User: The target is an exonuclease domain-containing protein from Alphaproteobacteria, and the sequence may be one domain of it: MLKRKAADVIASLPWPLVMIDFEASSLDPAGYPIEVGLAVWPRPDEPIKGWSALICPTKAWIRDGHWSPASAKVHGLHGRDLVASGWPAERVARTLNAVVWPCGTAWCDGGPYDAQWARMLFRAANVGPTFVLDDWHRLAMTLGKVARERALTRLICRPAKHRARADAEQLLLALADAAEIEVGPVEDLNVARA
The starting binder is a nanobody, numbered straight along its chain: QVQLVESGGGLVQAGGSLRLSCAASGSTFSILIMGWYRQAPGKQRELVAAINEGGSTKYADSVKGRFTISRDNAKNTVYLQMNSLKPGDTAVYYCNLKLDVDGSLNDYWGQGTQVTVSS

Co-folded model of the target and the binder:
Amino acid sequence: MLKRKAADVIASLPWPLVMIDFEASSLDPAGYPIEVGLAVWPRPDEPIKGWSALICPTKAWIRDGHWSPASAKVHGLHGRDLVASGWPAERVARTLNAVVWPCGTAWCDGGPYDAQWARMLFRAANVGPTFVLDDWHRLAMTLGKVARERALTRLICRPAKHRARADAEQLLLALADAAEIEVGPVEDLNVARA
Amino acid sequence: QVQLVESGGGLVQAGGSLRLSCAASGSTFSILIMGWYRQAPGKQRELVAAINEGGSTKYADSVKGRFTISRDNAKNTVYLQMNSLKPGDTAVYYCNLKLDVDGSLNDYWGQGTQVTVSS
């Protein structure tokens, strides 16, 4: 039986490839999203491009939500950073829609957590999403054992302190490692104002 | 549960035209995004054109001005009109639909139709 190479599997995904990651106030069910990151890989021969925004919490999230000191040690963010520099939920949601909507899929590795935080964001924004989330780990299972090990090795070796853009970028770099594709330095994704 | 039927591919000389169709059938659903991707041998599967519920469209730079995507919501059908075809347009073309099924967003693919443009 002929096995497909990881490069062929990755080439057959729906390009451009988009990864998404959220940071949250807590992993408790009352946690809310505080940062989102995107990484876009337009073509295998082009650089990966990244973007992120802090999310200004809604009054309801502050009133009813949970803030974990343990999660704060992981992402290094404080409530004052979110108020000072965070984007309103509507602006974040519209930007995600604008970046992702033509291909309509963004992969993530947080499973139900990323899905819940995305739902909270779009609900607070009162904007419908124009894309679906898919599971990066399910994708990785299609690559074959050796290629999946290359991808997972990158993710295991990440620094302990995580920010959403960097984490999303690592998901794409892990696919590049699996496919044995050399990628140059990551660039900034230009998100024009709507 | 949702089935996609693609048609309209084939062999055509450079400068010619083809029209691809993709019809969705199955359970009750709301079609959020309809699109066409293509993949040539040795290349990645890339977005060619997409159209959303409101009729807004996006095109790959390589096909702008030559290809037109449209949708018929009554028939749950998306079309790709391909004019001024070039040998570089040779690929398998895939229909893609993003559906809302009982409040869940779902992604469906056609089986692909070959388009070959001879020089």
Every structure and every ranking discussed here is computed, and nothing has been measured. The first trial is N106T, in CDR3, which trades an amide side chain for a smaller one with a hydroxyl and a methyl group. How does it compare with the start?

Advisor: N106T ranks lower, so the starting design remains the working design. Asn106 makes only a light contact with the target's Val132, and with Thr106 the model no longer places the interface with confidence. So slight a contact doesn't explain the drop, and the reason stays open.

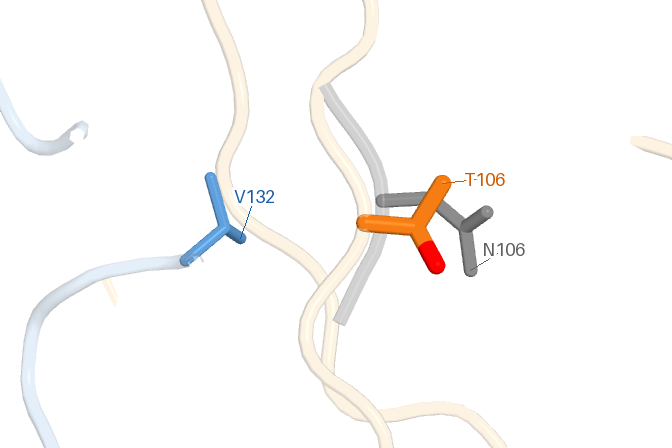
Close-up of N106T, with the old side chain in gray, the new one in orange and the target's Val132 in blue. Each close-up shows one of several predicted models, with close polar atoms joined by dashes; the description keeps to bonds found in a majority of the models.

User: The second trial combines three substitutions: I33A in CDR1, with N106T and D107N in CDR3. What happens when they come together?

Advisor: The combination I33A, N106T and D107N ranks higher than the start and becomes the working design. Ile33 packs against the target's Trp101 and Thr130, while the much smaller Ala33 rests on Pro102 and Cys103. Thr106 keeps a light touch on Val132. Asp107 grazes Thr105, whereas Asn107 grazes Val132. Elsewhere, the binder's Asn52 gains packing on Pro102 as Leu47 loses it. A smaller residue at 33 may let CDR1 sit closer to the Pro102 loop, but no trial separates the three substitutions. N106T ranks lower alone, so its effect seems to depend on its surroundings.

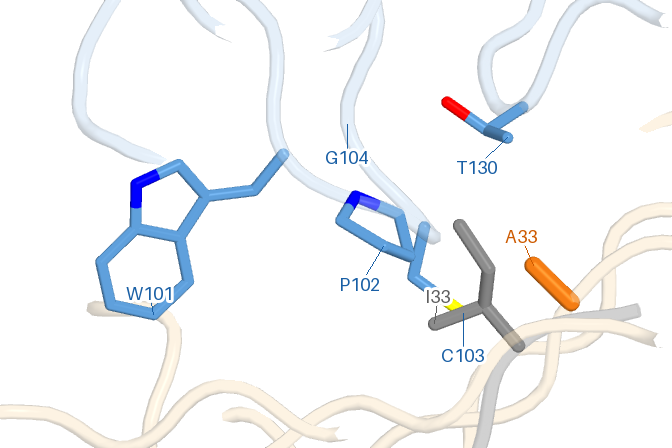
Close-up of I33A, with the target's Trp101, Pro102, Cys103, Gly104 and Thr130.

User: Next is S104W, also in CDR3, replacing a small polar residue with the largest aromatic one. Does the bulk find a partner?

Advisor: S104W ranks lower, and the working design stays as it is. Ser104 has no steady contact with the target, and neither does Trp104. A large, greasy side chain that finds nothing to pack against probably brings a cost without a return, though the contacts can't show what that cost is.

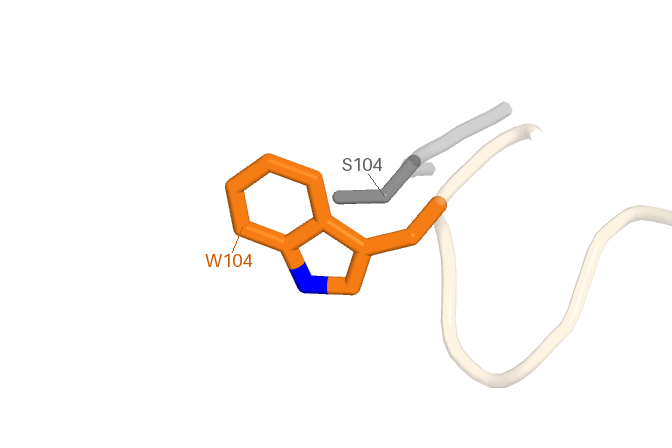
Close-up of S104W, where no target residue is near enough to be drawn.

User: Trial four makes three changes: A33M and G35Y in CDR1, and T106M in CDR3. All three side chains get bigger. What is the result?

Advisor: With A33M, G35Y and T106M together, the design ranks far lower and is not carried forward. In the working design, Ala33 packs on the target's Pro102 and Cys103, Gly35 lightly meets Cys103, and Thr106 lightly meets Val132. After the changes, none of these positions has a confident placement. Added bulk at 33 and 35 may crowd the loop around Cys103, but the trial can't say which substitution does the harm.

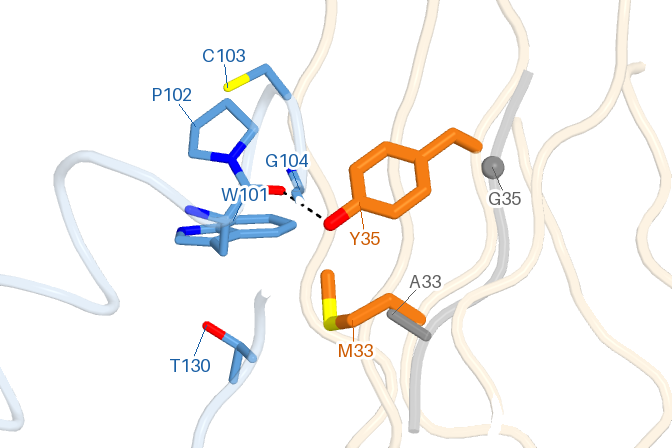
Close-up of G35Y and A33M, with the target's Trp101, Pro102, Cys103, Gly104 and Thr130.

User: Now a single substitution, K98G in CDR3, which removes a long, positively charged side chain altogether. Where does that leave the design?

Advisor: K98G ranks higher and is carried forward, so the working design now has Gly98. The contacts alone would not suggest this. The side chain of Lys98 hydrogen-bonds to the backbone of the target's Cys103 and packs on Cys103 and Val132, while Gly98 only brushes Cys103. Perhaps a long charged side chain is awkward to fit in this close space, so that losing it outweighs the lost contacts. That remains an inference.

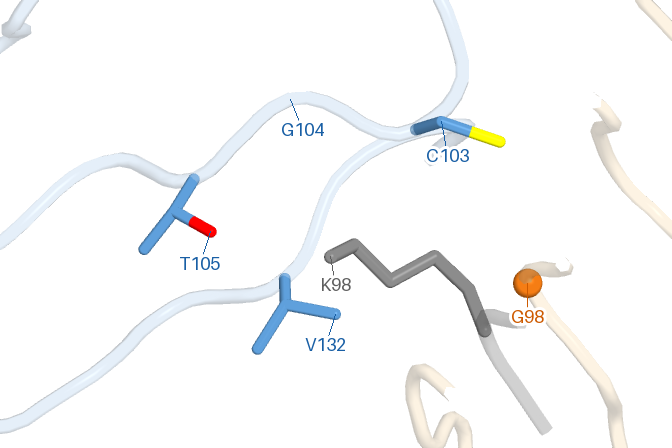
Close-up of K98G, with the target's Cys103, Gly104, Thr105 and Val132.

User: S104W comes up again, this time with Gly98 in place. Does the new background change the answer?

Advisor: On this background S104W ranks far lower, and the working design is kept. Ser104 still has no steady contact with the target. Trp104 now comes near Arg119, but only lightly. One faint contact seems a poor return for exposing so large a nonpolar surface.

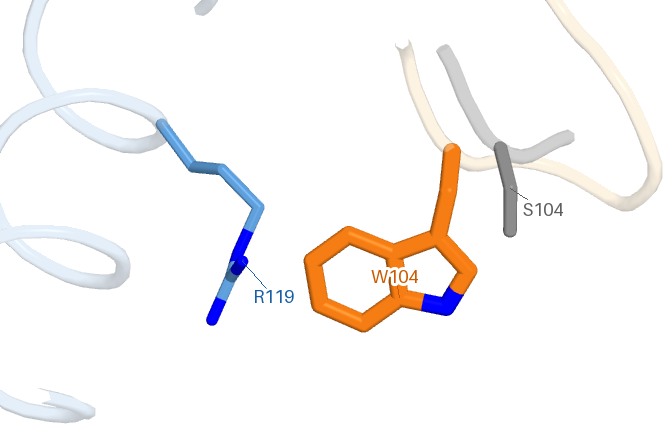
Close-up of S104W on the Gly98 background, with the target's Arg119.

User: Trial seven spans three loops or their edges: G35N at CDR1, A50S at CDR2 and G98D in CDR3. Each residue is small, and each replacement is more polar. How do they fare?

Advisor: G35N, A50S and G98D together rank far lower, so they are dropped. Before the change, Gly35 and Gly98 both lightly touch the target's Cys103, and Ala50 packs on Pro102. Afterwards the model has no trustworthy placement for any of the three. Polar groups, one of them charged, may suit this tight, largely nonpolar contact badly, but the blame can't be assigned to a single position.

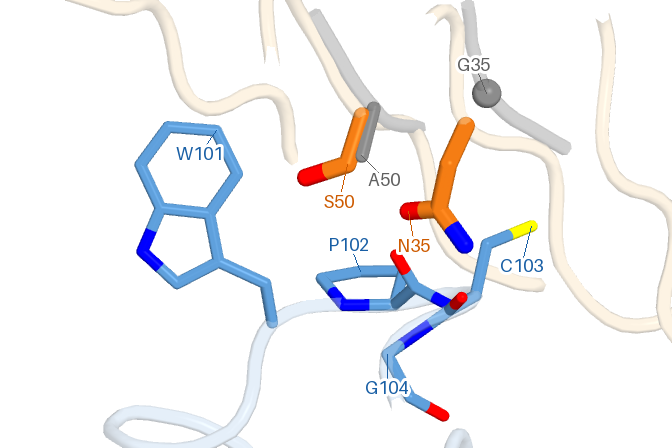
Close-up of A50S and G35N laid onto the earlier pose, with the target's Trp101, Pro102, Cys103 and Gly104.

User: The next set is L32T in CDR1, K58R in CDR2 and L97D in CDR3. K58R keeps the positive charge, while the other two replace leucine with something polar. What follows?

Advisor: The trio L32T, K58R and L97D ranks far lower, leaving the working design unchanged. Leu32 lightly touches the target's Pro129, and Leu97 lightly touches Cys103. Lys58 does more: its side chain hydrogen-bonds to the backbone of Ala98 and it packs on Trp101. None of this survives with confidence. L97D, which puts a charge where a nonpolar side chain was, is a plausible source of trouble, but the trial doesn't isolate it.

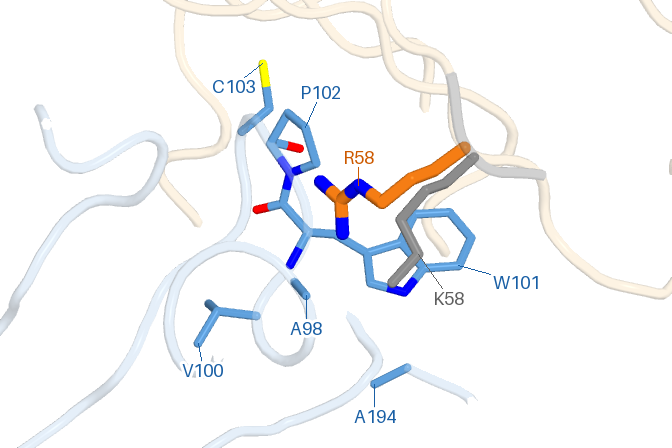
Close-up of K58R laid onto the earlier pose, with the target's Ala98, Val100, Trp101, Pro102, Cys103 and Ala194.

User: D100F comes alone, in CDR3, swapping a negative charge for an aromatic ring. Does it help?

Advisor: No, D100F ranks far lower and the working design stands. Neither Asp100 nor Phe100 has a steady contact with the target, so the contacts don't explain the size of the fall. Asp100 may matter to the loop itself or to its solubility, which a nonpolar ring would not replace.

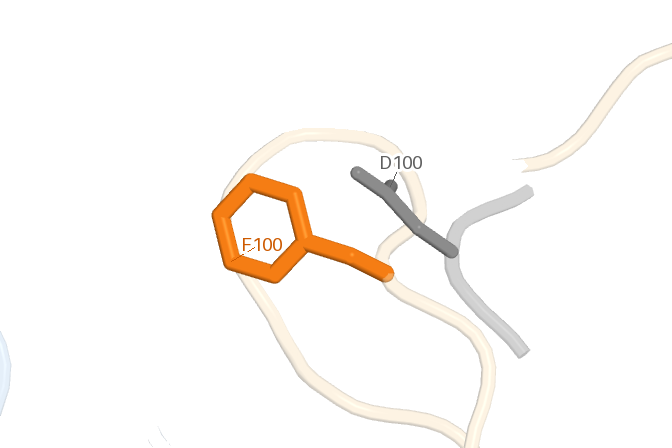
Close-up of D100F, where no target residue is near enough to be drawn.

User: Trial ten joins Y59L in CDR2 with L105P and N107D in CDR3. The last of these restores the starting residue at 107. What comes of it?

Advisor: Together, Y59L, L105P and N107D rank far lower, and none is kept. Tyr59 lightly touches the target's Trp101, Leu105 packs on Phe131 and Val132, and Asn107 packs on Val132. All three lose their confident placement. Proline is rigid and smaller than leucine, so L105P may cost both loop shape and nonpolar contact, but its share can't be separated from the others.

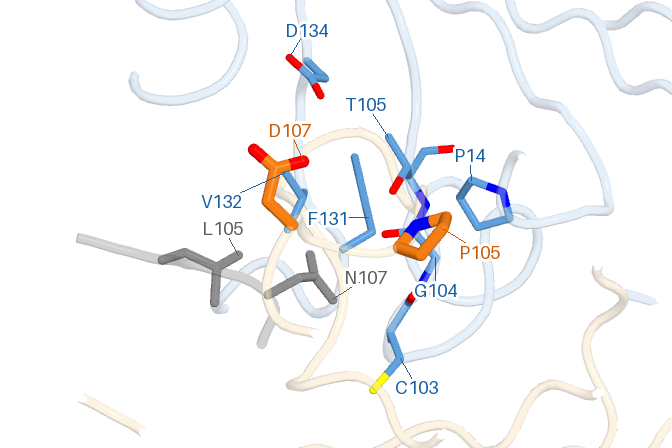
Close-up of L105P and N107D laid onto the earlier pose, with the target's Pro14, Cys103, Gly104, Thr105, Phe131, Val132 and Asp134.

User: In CDR2, N52D changes an amide to a negatively charged acid of almost the same size. How does the design respond?

Advisor: N52D ranks higher, and Asp52 joins the working design. Asn52 packs on the target's Pro102, while Asp52 keeps that contact and adds Thr130. A compact polar side chain suits a spot beside a threonine, and the extra contact may account for some of the gain.

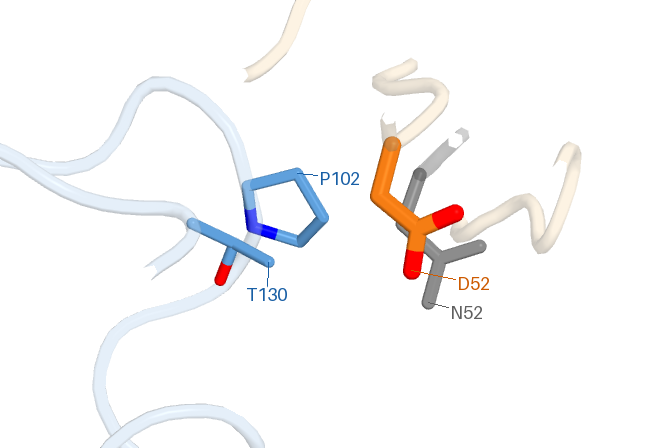
Close-up of N52D, with the target's Pro102 and Thr130.

User: Next come L32N in CDR1 and the pair L99I and D100F in CDR3. What do they do as a set?

Advisor: L32N, L99I and D100F together rank far lower, so the working design is untouched. Leu32 has its light contact with the target's Pro129, while Leu99 and Asp100 have no steady contact. After the changes, the model isn't confident about where any of them sits. D100F also ranks far lower on its own in the earlier background, so it may well weigh heavily here.

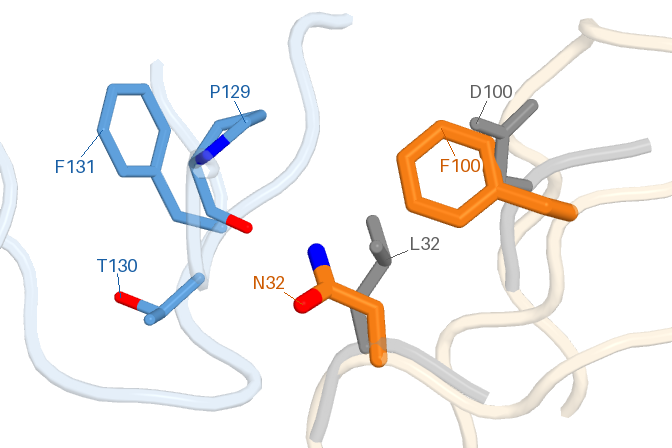
Close-up of L32N and D100F laid onto the earlier pose, with the target's Pro129, Thr130 and Phe131.

User: S104W is tried once more, now with Asp52 present. Is there any difference?

Advisor: Even with Asp52 in place, S104W ranks far lower and is left out. This time the contacts do differ: Ser104 has no steady partner, but Trp104 packs on the target's Gly111 and Pro112. Gaining a nonpolar contact is evidently not enough if the interface as a whole is predicted to be worse.

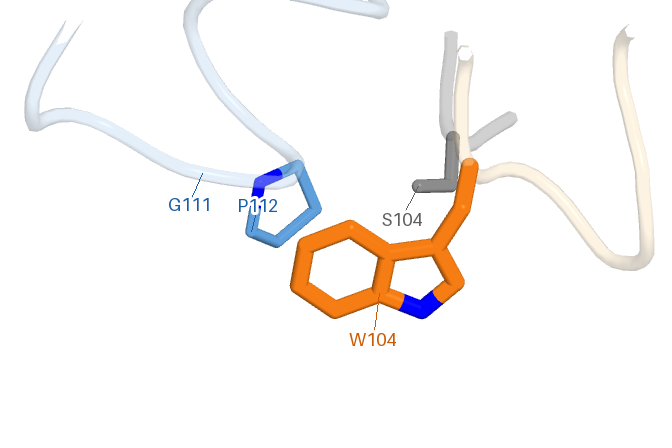
Close-up of S104W on the Asp52 background, with the old binder laid onto the new pose and the target's Gly111 and Pro112.

User: Trial fourteen changes A50V and D52Y in CDR2 and N96S in CDR3. Two side chains grow and one shrinks. What is the outcome?

Advisor: A50V, D52Y and N96S as a group rank far lower, and the working design is retained. Ala50 packs on the target's Pro102, Asp52 on Pro102 and Thr130, and Asn96 on Cys103. The confident placement of all three disappears. Tyr52 is much larger than Asp52 and carries no charge, so it may not fit the same space, although the other two changes could contribute as much.

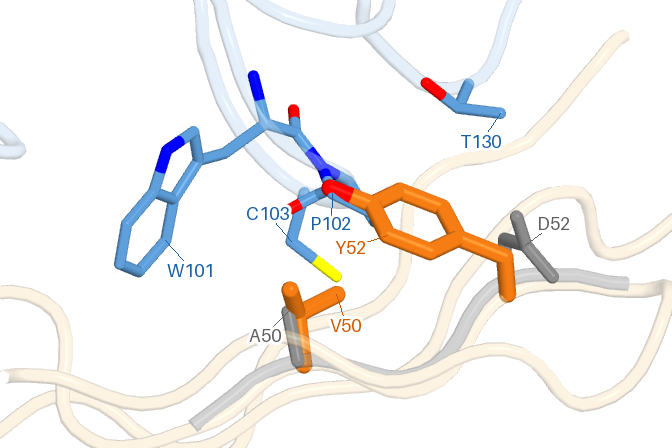
Close-up of D52Y and A50V laid onto the earlier pose, with the target's Trp101, Pro102, Cys103 and Thr130.

User: K58L and Y59M in CDR2 are now paired with L105Y in CDR3. How does that set rank?

Advisor: The set K58L, Y59M and L105Y ranks far lower and goes no further. Lys58 hydrogen-bonds through its side chain to the backbone of the target's Ala98 and packs on Trp101. Tyr59 lightly touches Trp101, and Leu105 packs on Pro129 and Val132. No confident contact remains at these positions. Leucine can't make the hydrogen bond that Lys58 makes, which is one likely loss among three changes.

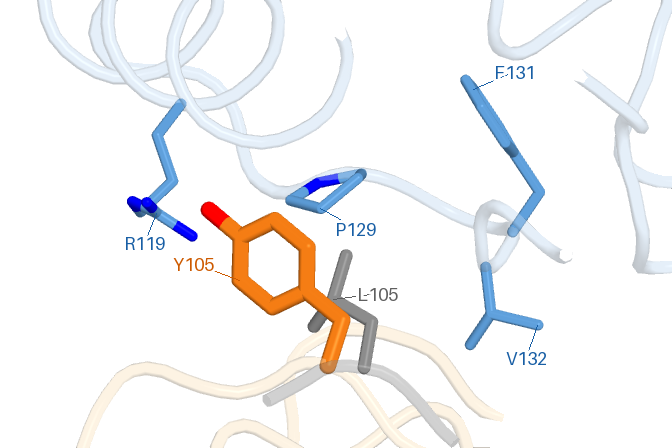
Close-up of L105Y, with the target's Arg119, Pro129, Phe131 and Val132.

User: L32N now stands alone, a nonpolar CDR1 residue exchanged for a polar one. What does it do by itself?

Advisor: L32N ranks level with the working design, which therefore stays as it is. Leu32 lightly touches the target's Pro129, and Asn32 lightly touches Gly128 and Pro129. With so little contact either way, the side chain's polarity probably counts for little here.

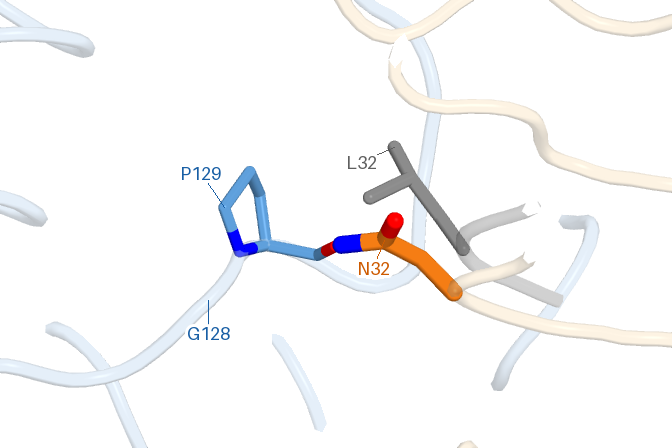
Close-up of L32N, with the target's Gly128 and Pro129.

User: T28I, in CDR1, replaces a hydroxyl-bearing side chain with a larger, wholly nonpolar one. Where does it rank?

Advisor: T28I ranks far lower and is not adopted. Thr28 has no steady contact with the target, and Ile28 has no confident placement. The contacts offer no explanation, though exposing a greasier side chain away from the target is a possible cost.

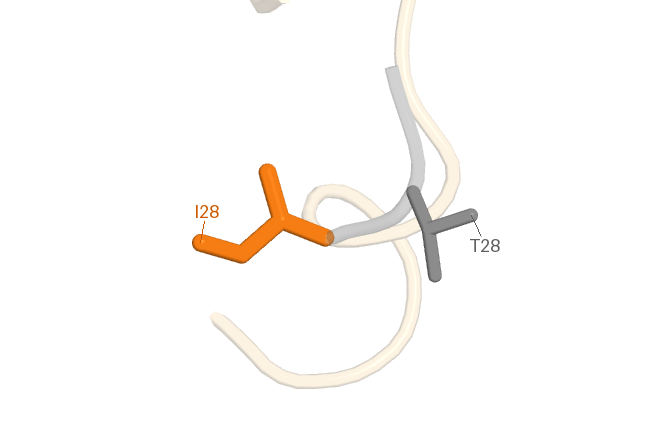
Close-up of T28I laid onto the earlier pose, where no target residue is near enough to be drawn.

User: Which design is the overall best, then, and how does it differ from the start?

Advisor: It is the design reached with N52D. It carries I33A, N52D, K98G, N106T and D107N, ranks far higher than the start, and has a confidently predicted interface.
Best design: QVQLVESGGGLVQAGGSLRLSCAASGSTFSILAMGWYRQAPGKQRELVAAIDEGGSTKYADSVKGRFTISRDNAKNTVYLQMNSLKPGDTAVYYCNLGLDVDGSLTNYWGQGTQVTVSS

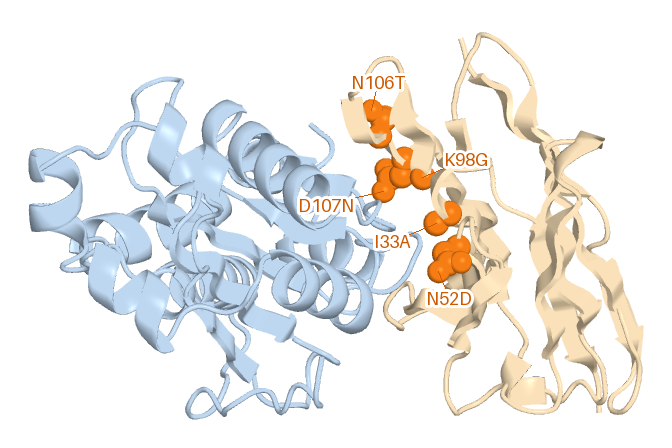
The whole final complex, with the target in pale blue, the binder in pale orange and the side chains that differ from the start as orange spheres.

User: What does this target want from a binder?

Advisor: The predictions favor a framework edge laid along the target's Ala11 to Trp15 stretch, with small or compact loop residues around Trp101 to Cys103. On the framework, Arg45 and Leu47 pair backbone to backbone with that stretch, Gln39 hydrogen-bonds to Ser12, Gln44 packs on Ala11 and Trp15, and Tyr37 and Trp109 pack on Pro14. No trial tests these positions, so their importance is inferred from contacts alone.

Near Pro102 and Cys103, small residues are favored: Ala33, Gly35, Ala50 and Gly98. Only K98G is tested alone; larger or more polar replacements at these positions fail in combinations. Position 52 favors a compact acid, which reaches Pro102 and Thr130. Position 58 appears to want lysine, for its hydrogen bond to Ala98 and its packing on Trp101, and position 105 a nonpolar leucine against Pro129 and Val132. Asn107, which hydrogen-bonds to Thr105 and packs on Val132, also looks suitable. The evidence at 58, 105 and 107 comes only from grouped changes.

What to avoid is clearer away from the contacts: tryptophan at 104 ranks lower on every background tried, and phenylalanine at 100 and isoleucine at 28 each rank far lower alone. Position 32 tolerates asparagine. The broader lesson is that more contact is not always better: K98G gives up contacts and ranks higher, while S104W can gain them and still rank far lower.